A tyrosine, with its broad ring and polar tip, sits on a helix just past a strand in putative nudix hydrolase 2 from Caenorhabditis, the target here. All structures and binding effects that follow are predicted by computation, and none is measured.

Target sequence: MTSSATSPTNGVDKNKNEEMVATPANCPYQLFNQEVVWNGKWIQTRQVGFKTHTGQVGVWQSVHRNTKPVEASADGVSIIARVRKQGKLYIVLVKQYRIPCGKLCLELPAGLIDAGETAQQAAIRELKEETGYVSGKVVMESKLCFLDPGLTDDSQCLVVVDVDGDAPENQNPVQVLDSTESIEVLLVEQSALMAYVTNLDSSSIVVESTLLAYAMGIQFATI

Starting binder: SIRIRIRTGDREIIIESDDDGIVTATLYNANGSIWSIVFFLDEDDDLTADVIDDVLRRLARRLR

Computed backbone of the complex, before any changes:
Amino acid sequence: MTSSATSPTNGVDKNKNEEMVATPANCPYQLFNQEVVWNGKWIQTRQVGFKTHTGQVGVWQSVHRNTKPVEASADGVSIIARVRKQGKLYIVLVKQYRIPCGKLCLELPAGLIDAGETAQQAAIRELKEETGYVSGKVVMESKLCFLDPGLTDDSQCLVVVDVDGDAPENQNPVQVLDSTESIEVLLVEQSALMAYVTNLDSSSIVVESTLLAYAMGIQFATI
Amino acid sequence: SIRIRIRTGDREIIIESDDDGIVTATLYNANGSIWSIVFFLDEDDDLTADVIDDVLRRLARRLR
């Protein structure tokens, strides 16, 4: 089933097996010998040879998800969920332990896009599952962005969702989490967001970079 | 800074303020914190009292 199932093409020596990688006209590298180094259930690692216009040669290593649906625009969504409640404007955050980081992380609600879903549908579904907030109205969907493009093609859309926090269905929101998930929900008033983030004890909790950039954008939006 | 602790059964809520006027209300169960709300305390804002009341009702609802 995997693309590598039939051969490394050859049993041949490395000089005779250079396989050029097709690249767009704006690529400043010649790429060659792209290969999957390790393939797991959810991710794979790859490496590719590259040569610069000045003749420098190297290897670029990267991580890729195996889970993106064929026609999906992105791997996942992150949700800027704005909850208006009792005359105040809040943003919904989540806190969860992130095994790769070894820390609790403060983040926007987020999740992968399922097969057959749009980014907007995924945002509404993930918001309900992770936070319990329902009846949200999508206000904006961003273009595709990449989470750490020097290391991975992991990608997302940011989706802005407005929620009436005073609606009856949102008075006691209830999460629907997988058995492997443990997620705390926070409502943070937008005007307090940067101060809250700044005062976190960084020895025990860290802030995901998209959220931090959003908080800084709010704080420094004046001309 | 001000700290109010309200405990009932295996649940508690801690309401804290800091020197910058940020109020955090955190609901805990036996396994740790499960929900928080964070806002500026504005002395002239009648809506702050409504938020605090909602936090207390949230604690009561979860006790059933």

Each trial mutates the incumbent, the best binder so far. The first incumbent is the starting design, which the model cannot place reliably on the target.

What happens when p.Ile22Phe enlarges a side chain on the binder's third strand while p.Val38Leu and p.Phe39Glu alter its fourth? None of these residues has a known contact.

Prediction: The combination is less likely to bind, by the model. Placement stays uncertain, so no single mutation can be blamed.

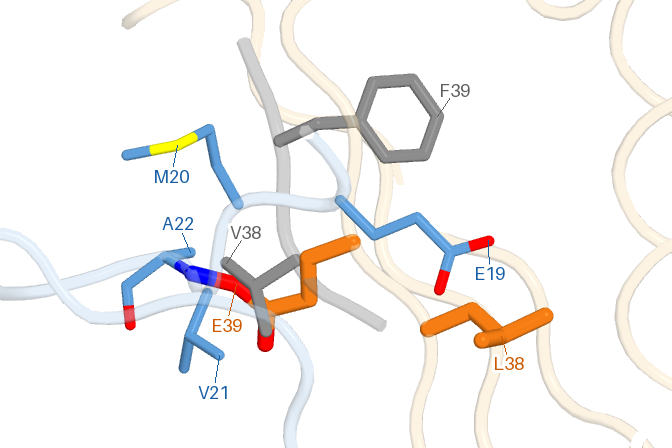
Mutations p.Phe39Glu and p.Val38Leu near target Glu19, Met20 and Val21, with old side chains gray, new ones orange and target residues blue. Dashes in these pictures mark polar contacts in a single prediction; some don't hold up in repeat predictions, and the text doesn't count them.

Does p.Asp45Glu matter, lengthening a loop acid that has no known partner?

Prediction: It is predicted to be harmless, but no improvement. The charge is conserved, the binding position remains unresolved, and the incumbent stays.

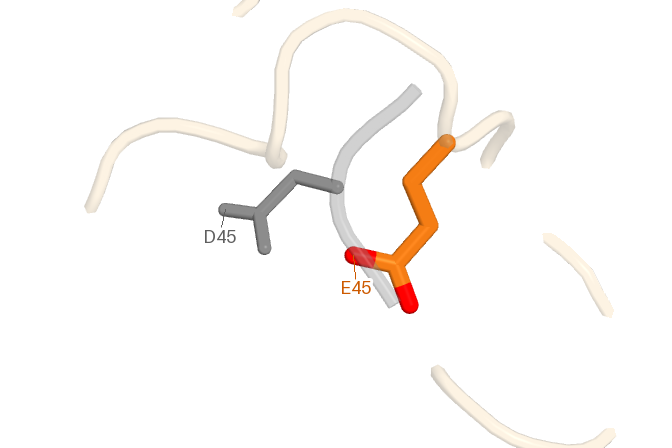
Mutation p.Asp45Glu, with no target residue close enough to draw.

How does the binder take p.Ile34Lys on the fourth strand and p.Asp50Leu in the helix, neither at an established contact?

Prediction: Adding one charge and removing another brings a predicted loss. No dependable interface appears that could explain it.

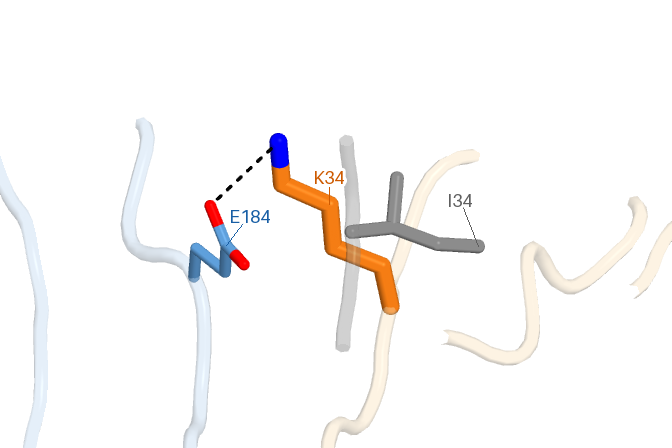
Mutation p.Ile34Lys near target Glu184.

What of p.Asp20Glu in a loop and p.Ile22Val on the third strand, conservative swaps of residues with no defined contacts?

Prediction: The pair is predicted to be neutral and is not kept. Neither the longer acid nor the smaller hydrophobic group settles the binder on the target.

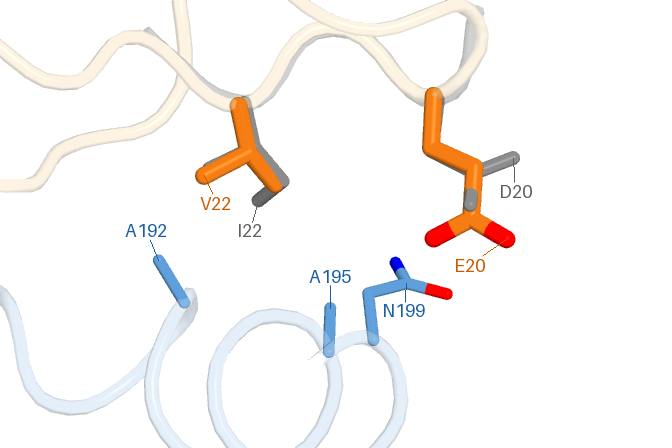
Mutations p.Ile22Val and p.Asp20Glu near target Ala192, Ala195 and Asn199.

How does the helix fare with p.Asp50Tyr, p.Arg57Ala and p.Arg62Lys, all replacing charged residues without known partners?

Prediction: Together they are predicted to be harmful. The docking is still too uncertain to show why.

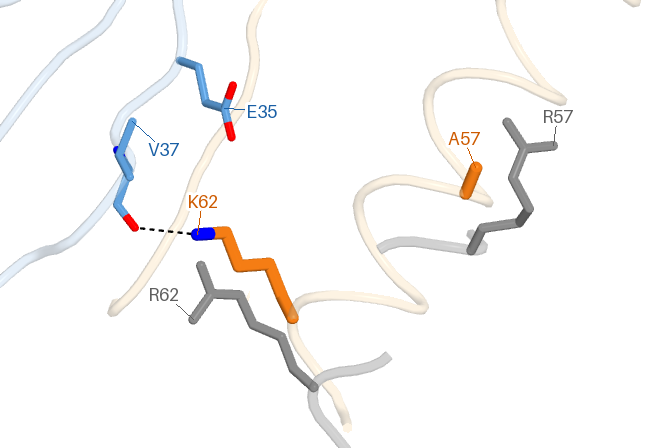
Mutations p.Arg62Lys and p.Arg57Ala near target Glu35 and Val37.

What follows when p.Thr26Arg, p.Ile34Asn and p.Trp35Arg make the third and fourth strands more polar, at positions with no contacts yet established?

Prediction: Binding becomes less likely, by the model. Losing hydrophobic surface may contribute, but there is no trustworthy complex in which to check.

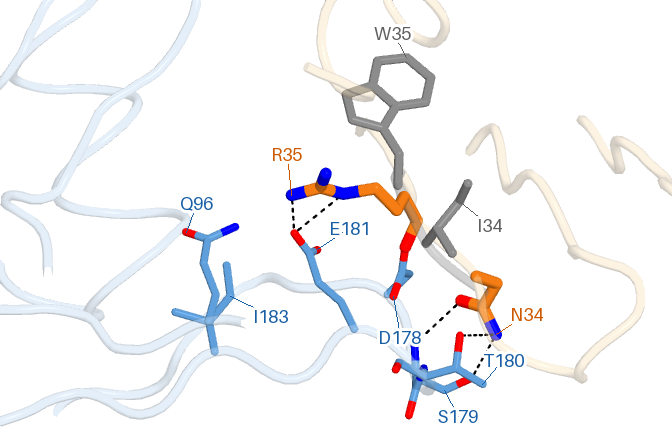
Mutations p.Trp35Arg and p.Ile34Asn near target Asp178, Glu181 and Ile183.

What does p.Val38Phe do alone, putting a ring in place of a fourth-strand valine with no known partner?

Prediction: This is a predicted loss, again without a reliable placement. Extra bulk may suit the position poorly, which would also fit the earlier leucine.

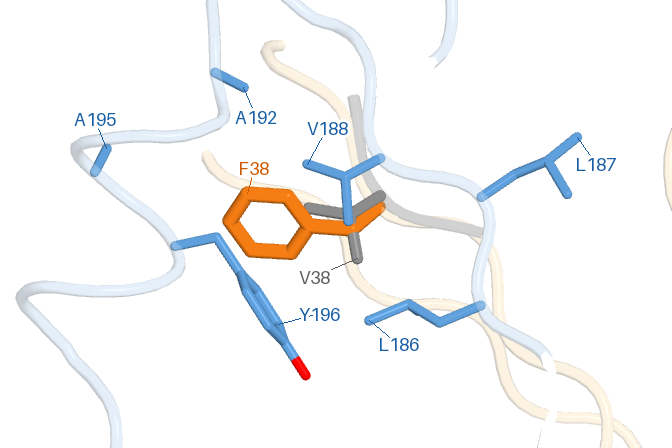
Mutation p.Val38Phe near target Val188, Ala195 and Tyr196.

How do p.Ile22Leu on the third strand and p.Arg62Phe in the helix fare, neither starting from a defined contact?

Prediction: The pair is predicted to stabilize the complex and is carried forward. The binder now docks credibly, with Leu22 against Ala195 of the target's helix, while Phe62 has no lasting contact. Leucine may fit that small nonpolar patch well, but neither mutation is tested alone.

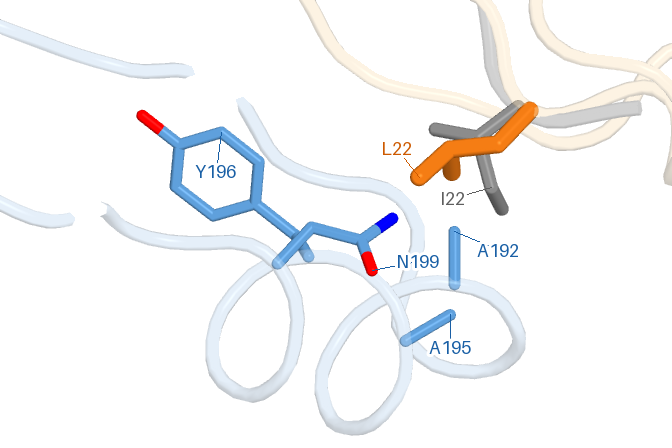
Mutation p.Ile22Leu near target Ala192, Ala195 and Tyr196.

What comes of p.Ile34Phe, p.Trp35Leu and p.Arg58Lys? Binder Ile34 hydrogen-bonds backbone to backbone with target Val185, Trp35 rests on that same valine, and Arg58 in the helix has no stable partner.

Prediction: The set is predicted to destabilize the complex, and the docking becomes uncertain again. Reshaping neighboring side chains where the binder's strand meets the target's is a plausible cause.

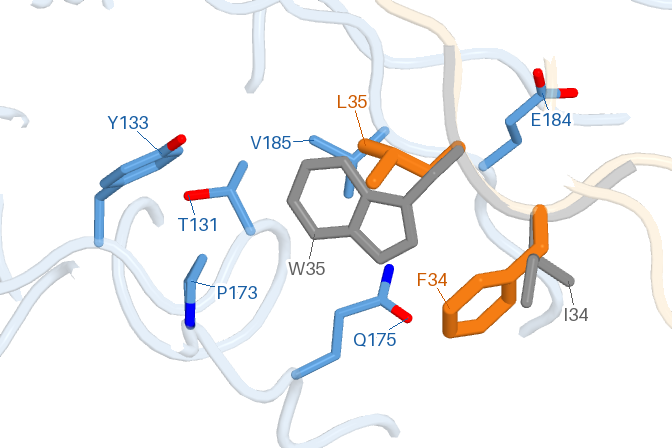
Mutations p.Trp35Leu and p.Ile34Phe near target Thr131, Pro173 and Val185.

What if p.Arg61Asp reverses a charge in the binder's helix, where the arginine hydrogen-bonds to the backbone of target Gln171?

Prediction: A predicted gain makes this the incumbent. Asp61 only grazes target Lys85 and Gln171, but an acid probably suits the lysine's neighborhood better than another positive charge. Binder Leu22 now reaches target Tyr196 and Ile34 leans on target Glu184, although hydrogen bonds to target Glu184 and Glu189 disappear.

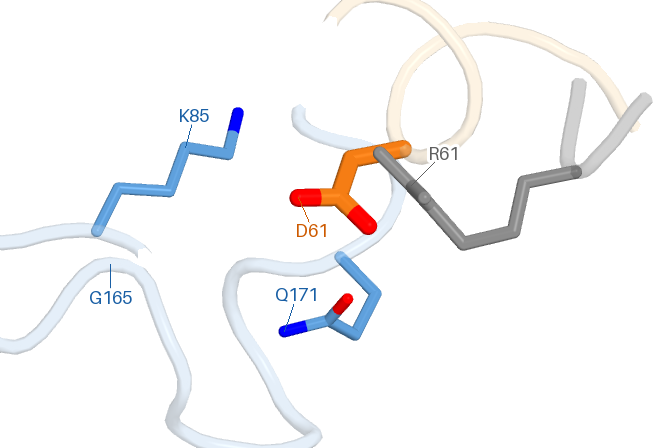
Mutation p.Arg61Asp near target Lys85 and Gln171.

How does the design respond to p.Leu22Ile and p.Phe39Ala? Binder Leu22 lies against target Ala195 and Tyr196, and Phe39 against target Glu189.

Prediction: The predicted loss is large, and no reliable placement survives. Restoring isoleucine and deleting the ring may each spoil the packing, but their effects cannot be separated.

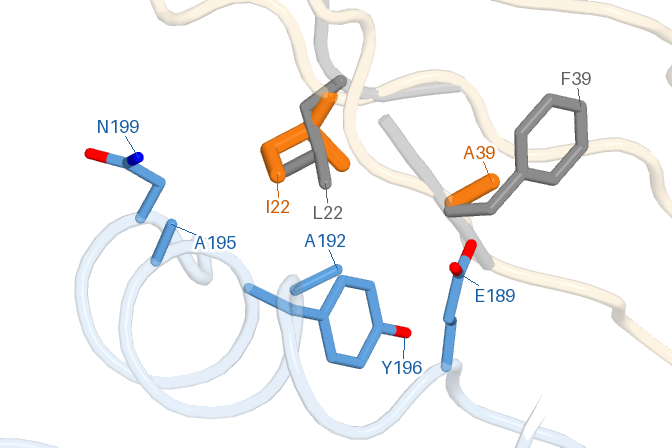
Mutations p.Leu22Ile and p.Phe39Ala near target Glu189, Ala195 and Tyr196.

Does p.Ser36Thr make a difference? This fourth-strand serine pairs its backbone with target Val185 and Leu187 and touches target Leu186.

Prediction: It is predicted to be harmless, with no real gain, and is set aside. Threonine keeps the same contacts, presumably because backbone pairing depends little on an added methyl group.

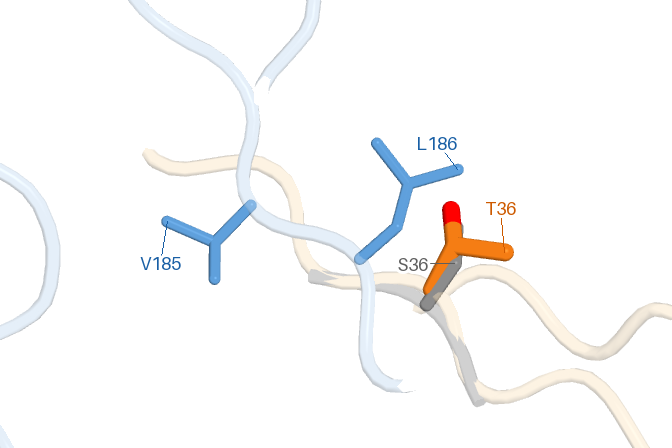
Mutation p.Ser36Thr beside target Val185 and Leu186.

What about p.Arg64Gln at the binder's tail end, where the arginine makes no persistent contact?

Prediction: It is predicted to stabilize the complex greatly and joins the incumbent. Gln64 hydrogen-bonds to the backbone of target Pro173, and binder Trp35 gains contact with target Leu187. The shorter, neutral amide may fit this target loop better and so anchor the tail.

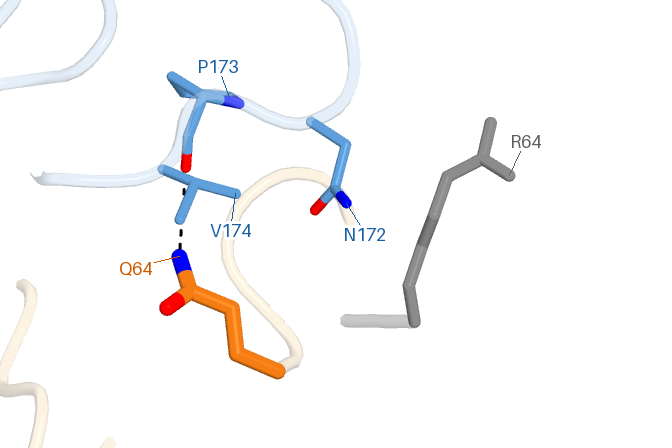
Mutation p.Arg64Gln near target Asn172, Pro173 and Val174.

What happens with p.Thr24Val, which trades hydroxyl for methyl at a third-strand residue that just brushes target Tyr196?

Prediction: The design is far less likely to bind, by the model. Val24 does press against the tyrosine, and new contacts form with target Glu184 and Tyr90. However, binder Ile34, Trp35 and Phe62 lose their packing on target Glu184, Thr131 and Pro173, respectively. Closer contact at one spot may shift the binder away from a better overall fit.

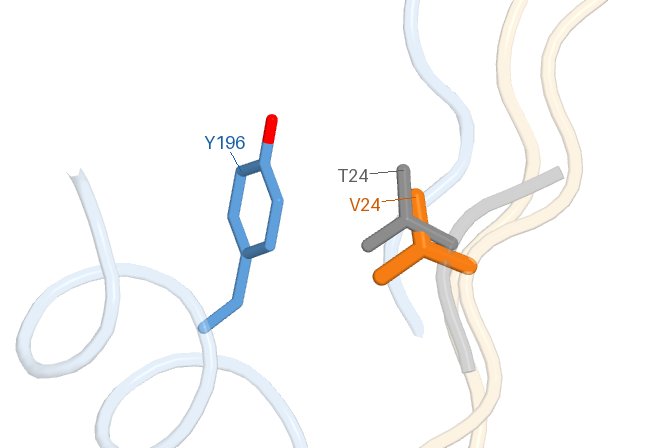
Mutation p.Thr24Val beside target Tyr196.

How do p.Ser36Thr, p.Glu43Pro and p.Arg58Met behave together? Binder Ser36 pairs with the target's strand, and Glu43 lies in a loop without a steady partner. Arg58 hydrogen-bonds to target Tyr90 and forms a salt bridge with target Glu189, but also lies against the like-charged target Lys88.

Prediction: The net effect is predicted to be neutral, so the incumbent stands. Thr36 preserves the pairing, Pro43 finds no partner, and Met58 nestles against target Lys85 and Tyr90. New packing and relief from repulsion may offset the lost polar bonds.

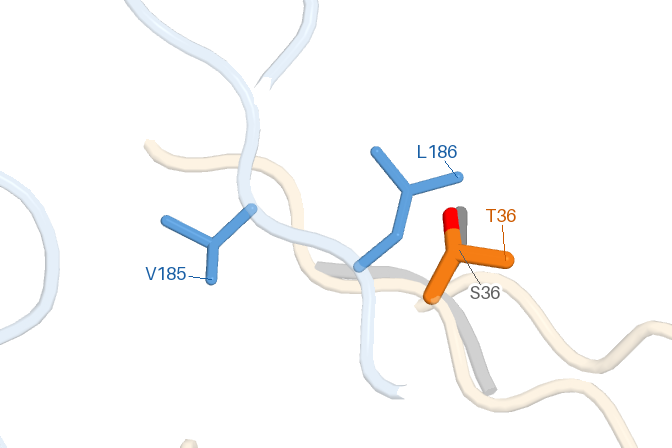
Mutation p.Ser36Thr beside target Val185 and Leu186.

What if p.Ser36Thr comes with p.Ser1Met and p.Val55Ile? Binder Ser36 still pairs with the target's strand, while terminal Ser1 and helical Val55 have no regular contacts.

Prediction: The set is predicted to be helpful and is adopted. Thr36 retains the serine's contacts, Met1 and Ile55 add none, and some packing on target Leu187 and Gln171 is lost, so the interface does not explain the gain. Threonine alone was neutral earlier, which hints at an indirect effect from the other mutations.

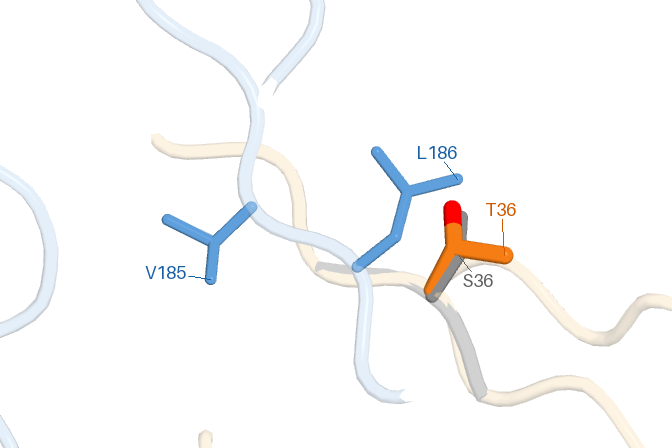
Mutation p.Ser36Thr beside target Val185 and Leu186.

What does p.Arg58Met do by itself, removing the binder's hydrogen bond to target Tyr90 and its salt bridge to target Glu189?

Prediction: The swap is predicted to be harmless but offers no advantage, and arginine stays. Met58 lies against target Lys85 and Tyr90, and binder Phe40 gains a backbone hydrogen bond to target Glu189, while Gln64 loses its bond to target Pro173. Packing seems able to stand in for charge here.

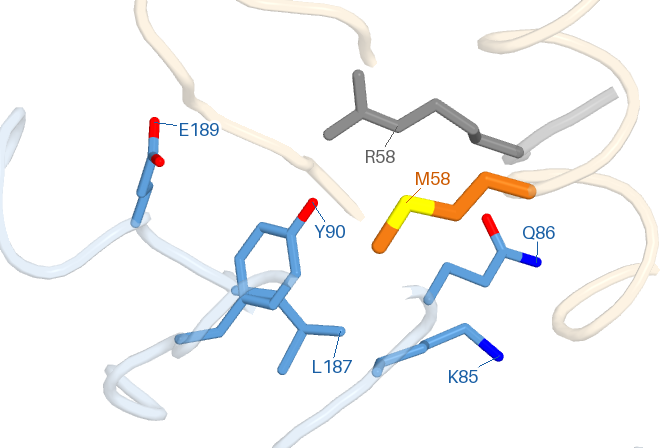
Mutation p.Arg58Met near target Lys85, Tyr90 and Glu189.

Do p.Ala49Asp and p.Val51Met matter, at helix positions with no sustained target contact?

Prediction: The design is about as likely to bind, by the model, and neither is kept. Both new side chains also lack contacts, which probably explains the tolerance.

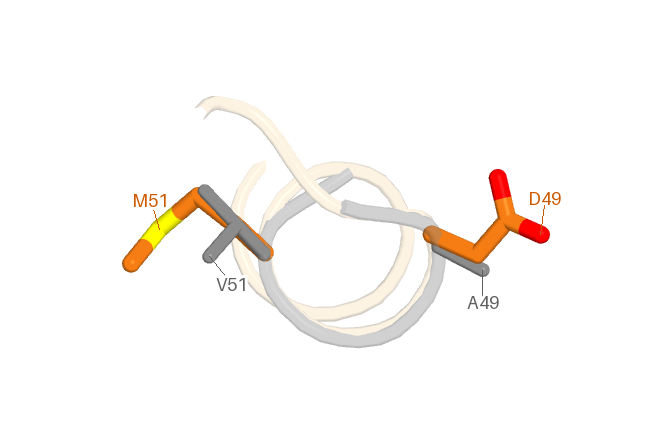
Mutations p.Ala49Asp and p.Val51Met, with no target residue close enough to draw.

The best design overall carries p.Ser1Met, p.Ile22Leu, p.Ser36Thr, p.Val55Ile, p.Arg61Asp, p.Arg62Phe and p.Arg64Gln. It has a confidently modelled interface and is far more likely to bind than the start, by the model.

Final binder: MIRIRIRTGDREIIIESDDDGLVTATLYNANGSIWTIVFFLDEDDDLTADVIDDILRRLADFLQ

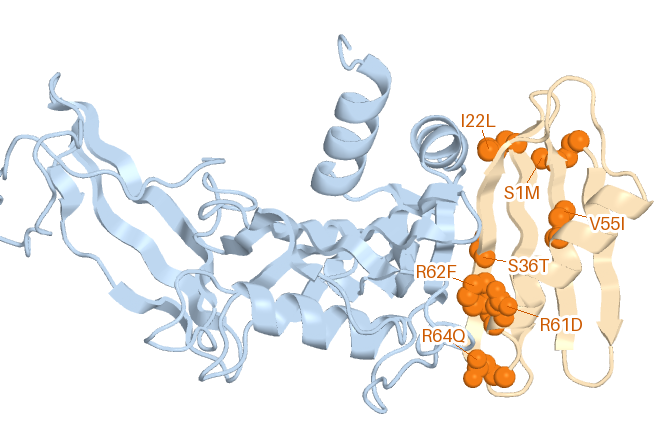
The final complex, with the target pale blue, the binder pale orange and side chains that differ from the start as orange spheres.

What does this target want from a binder?

The predictions favor a strand that pairs with the backbone of target Val185, Leu187 and Glu189, here through binder Ile34, Thr36 and Val38. Serine or threonine serves at position 36. Hydrophobic side chains surround the pairing: binder Trp35 covers target Thr131, Pro173 and Val185, Phe39 lies on target Glu189, and Leu22, Val38 and Phe40 meet the target's helix around Ala195 and Tyr196.

Toward the binder's end, they favor an acid at 61, which in the final model forms a salt bridge with target Lys85, and a neutral amide at 64 for the backbone of target Pro173. Binder Phe62 settles against target Pro173 and Leu187, and position 58 accepts arginine or methionine beside target Tyr90.

The predictions argue against arginine at binder positions 61 and 64, valine at 24 and, on the starting design, phenylalanine at 38. Replacing binder Ile34, Trp35 or Phe39 also looks risky, although each was changed only alongside other mutations.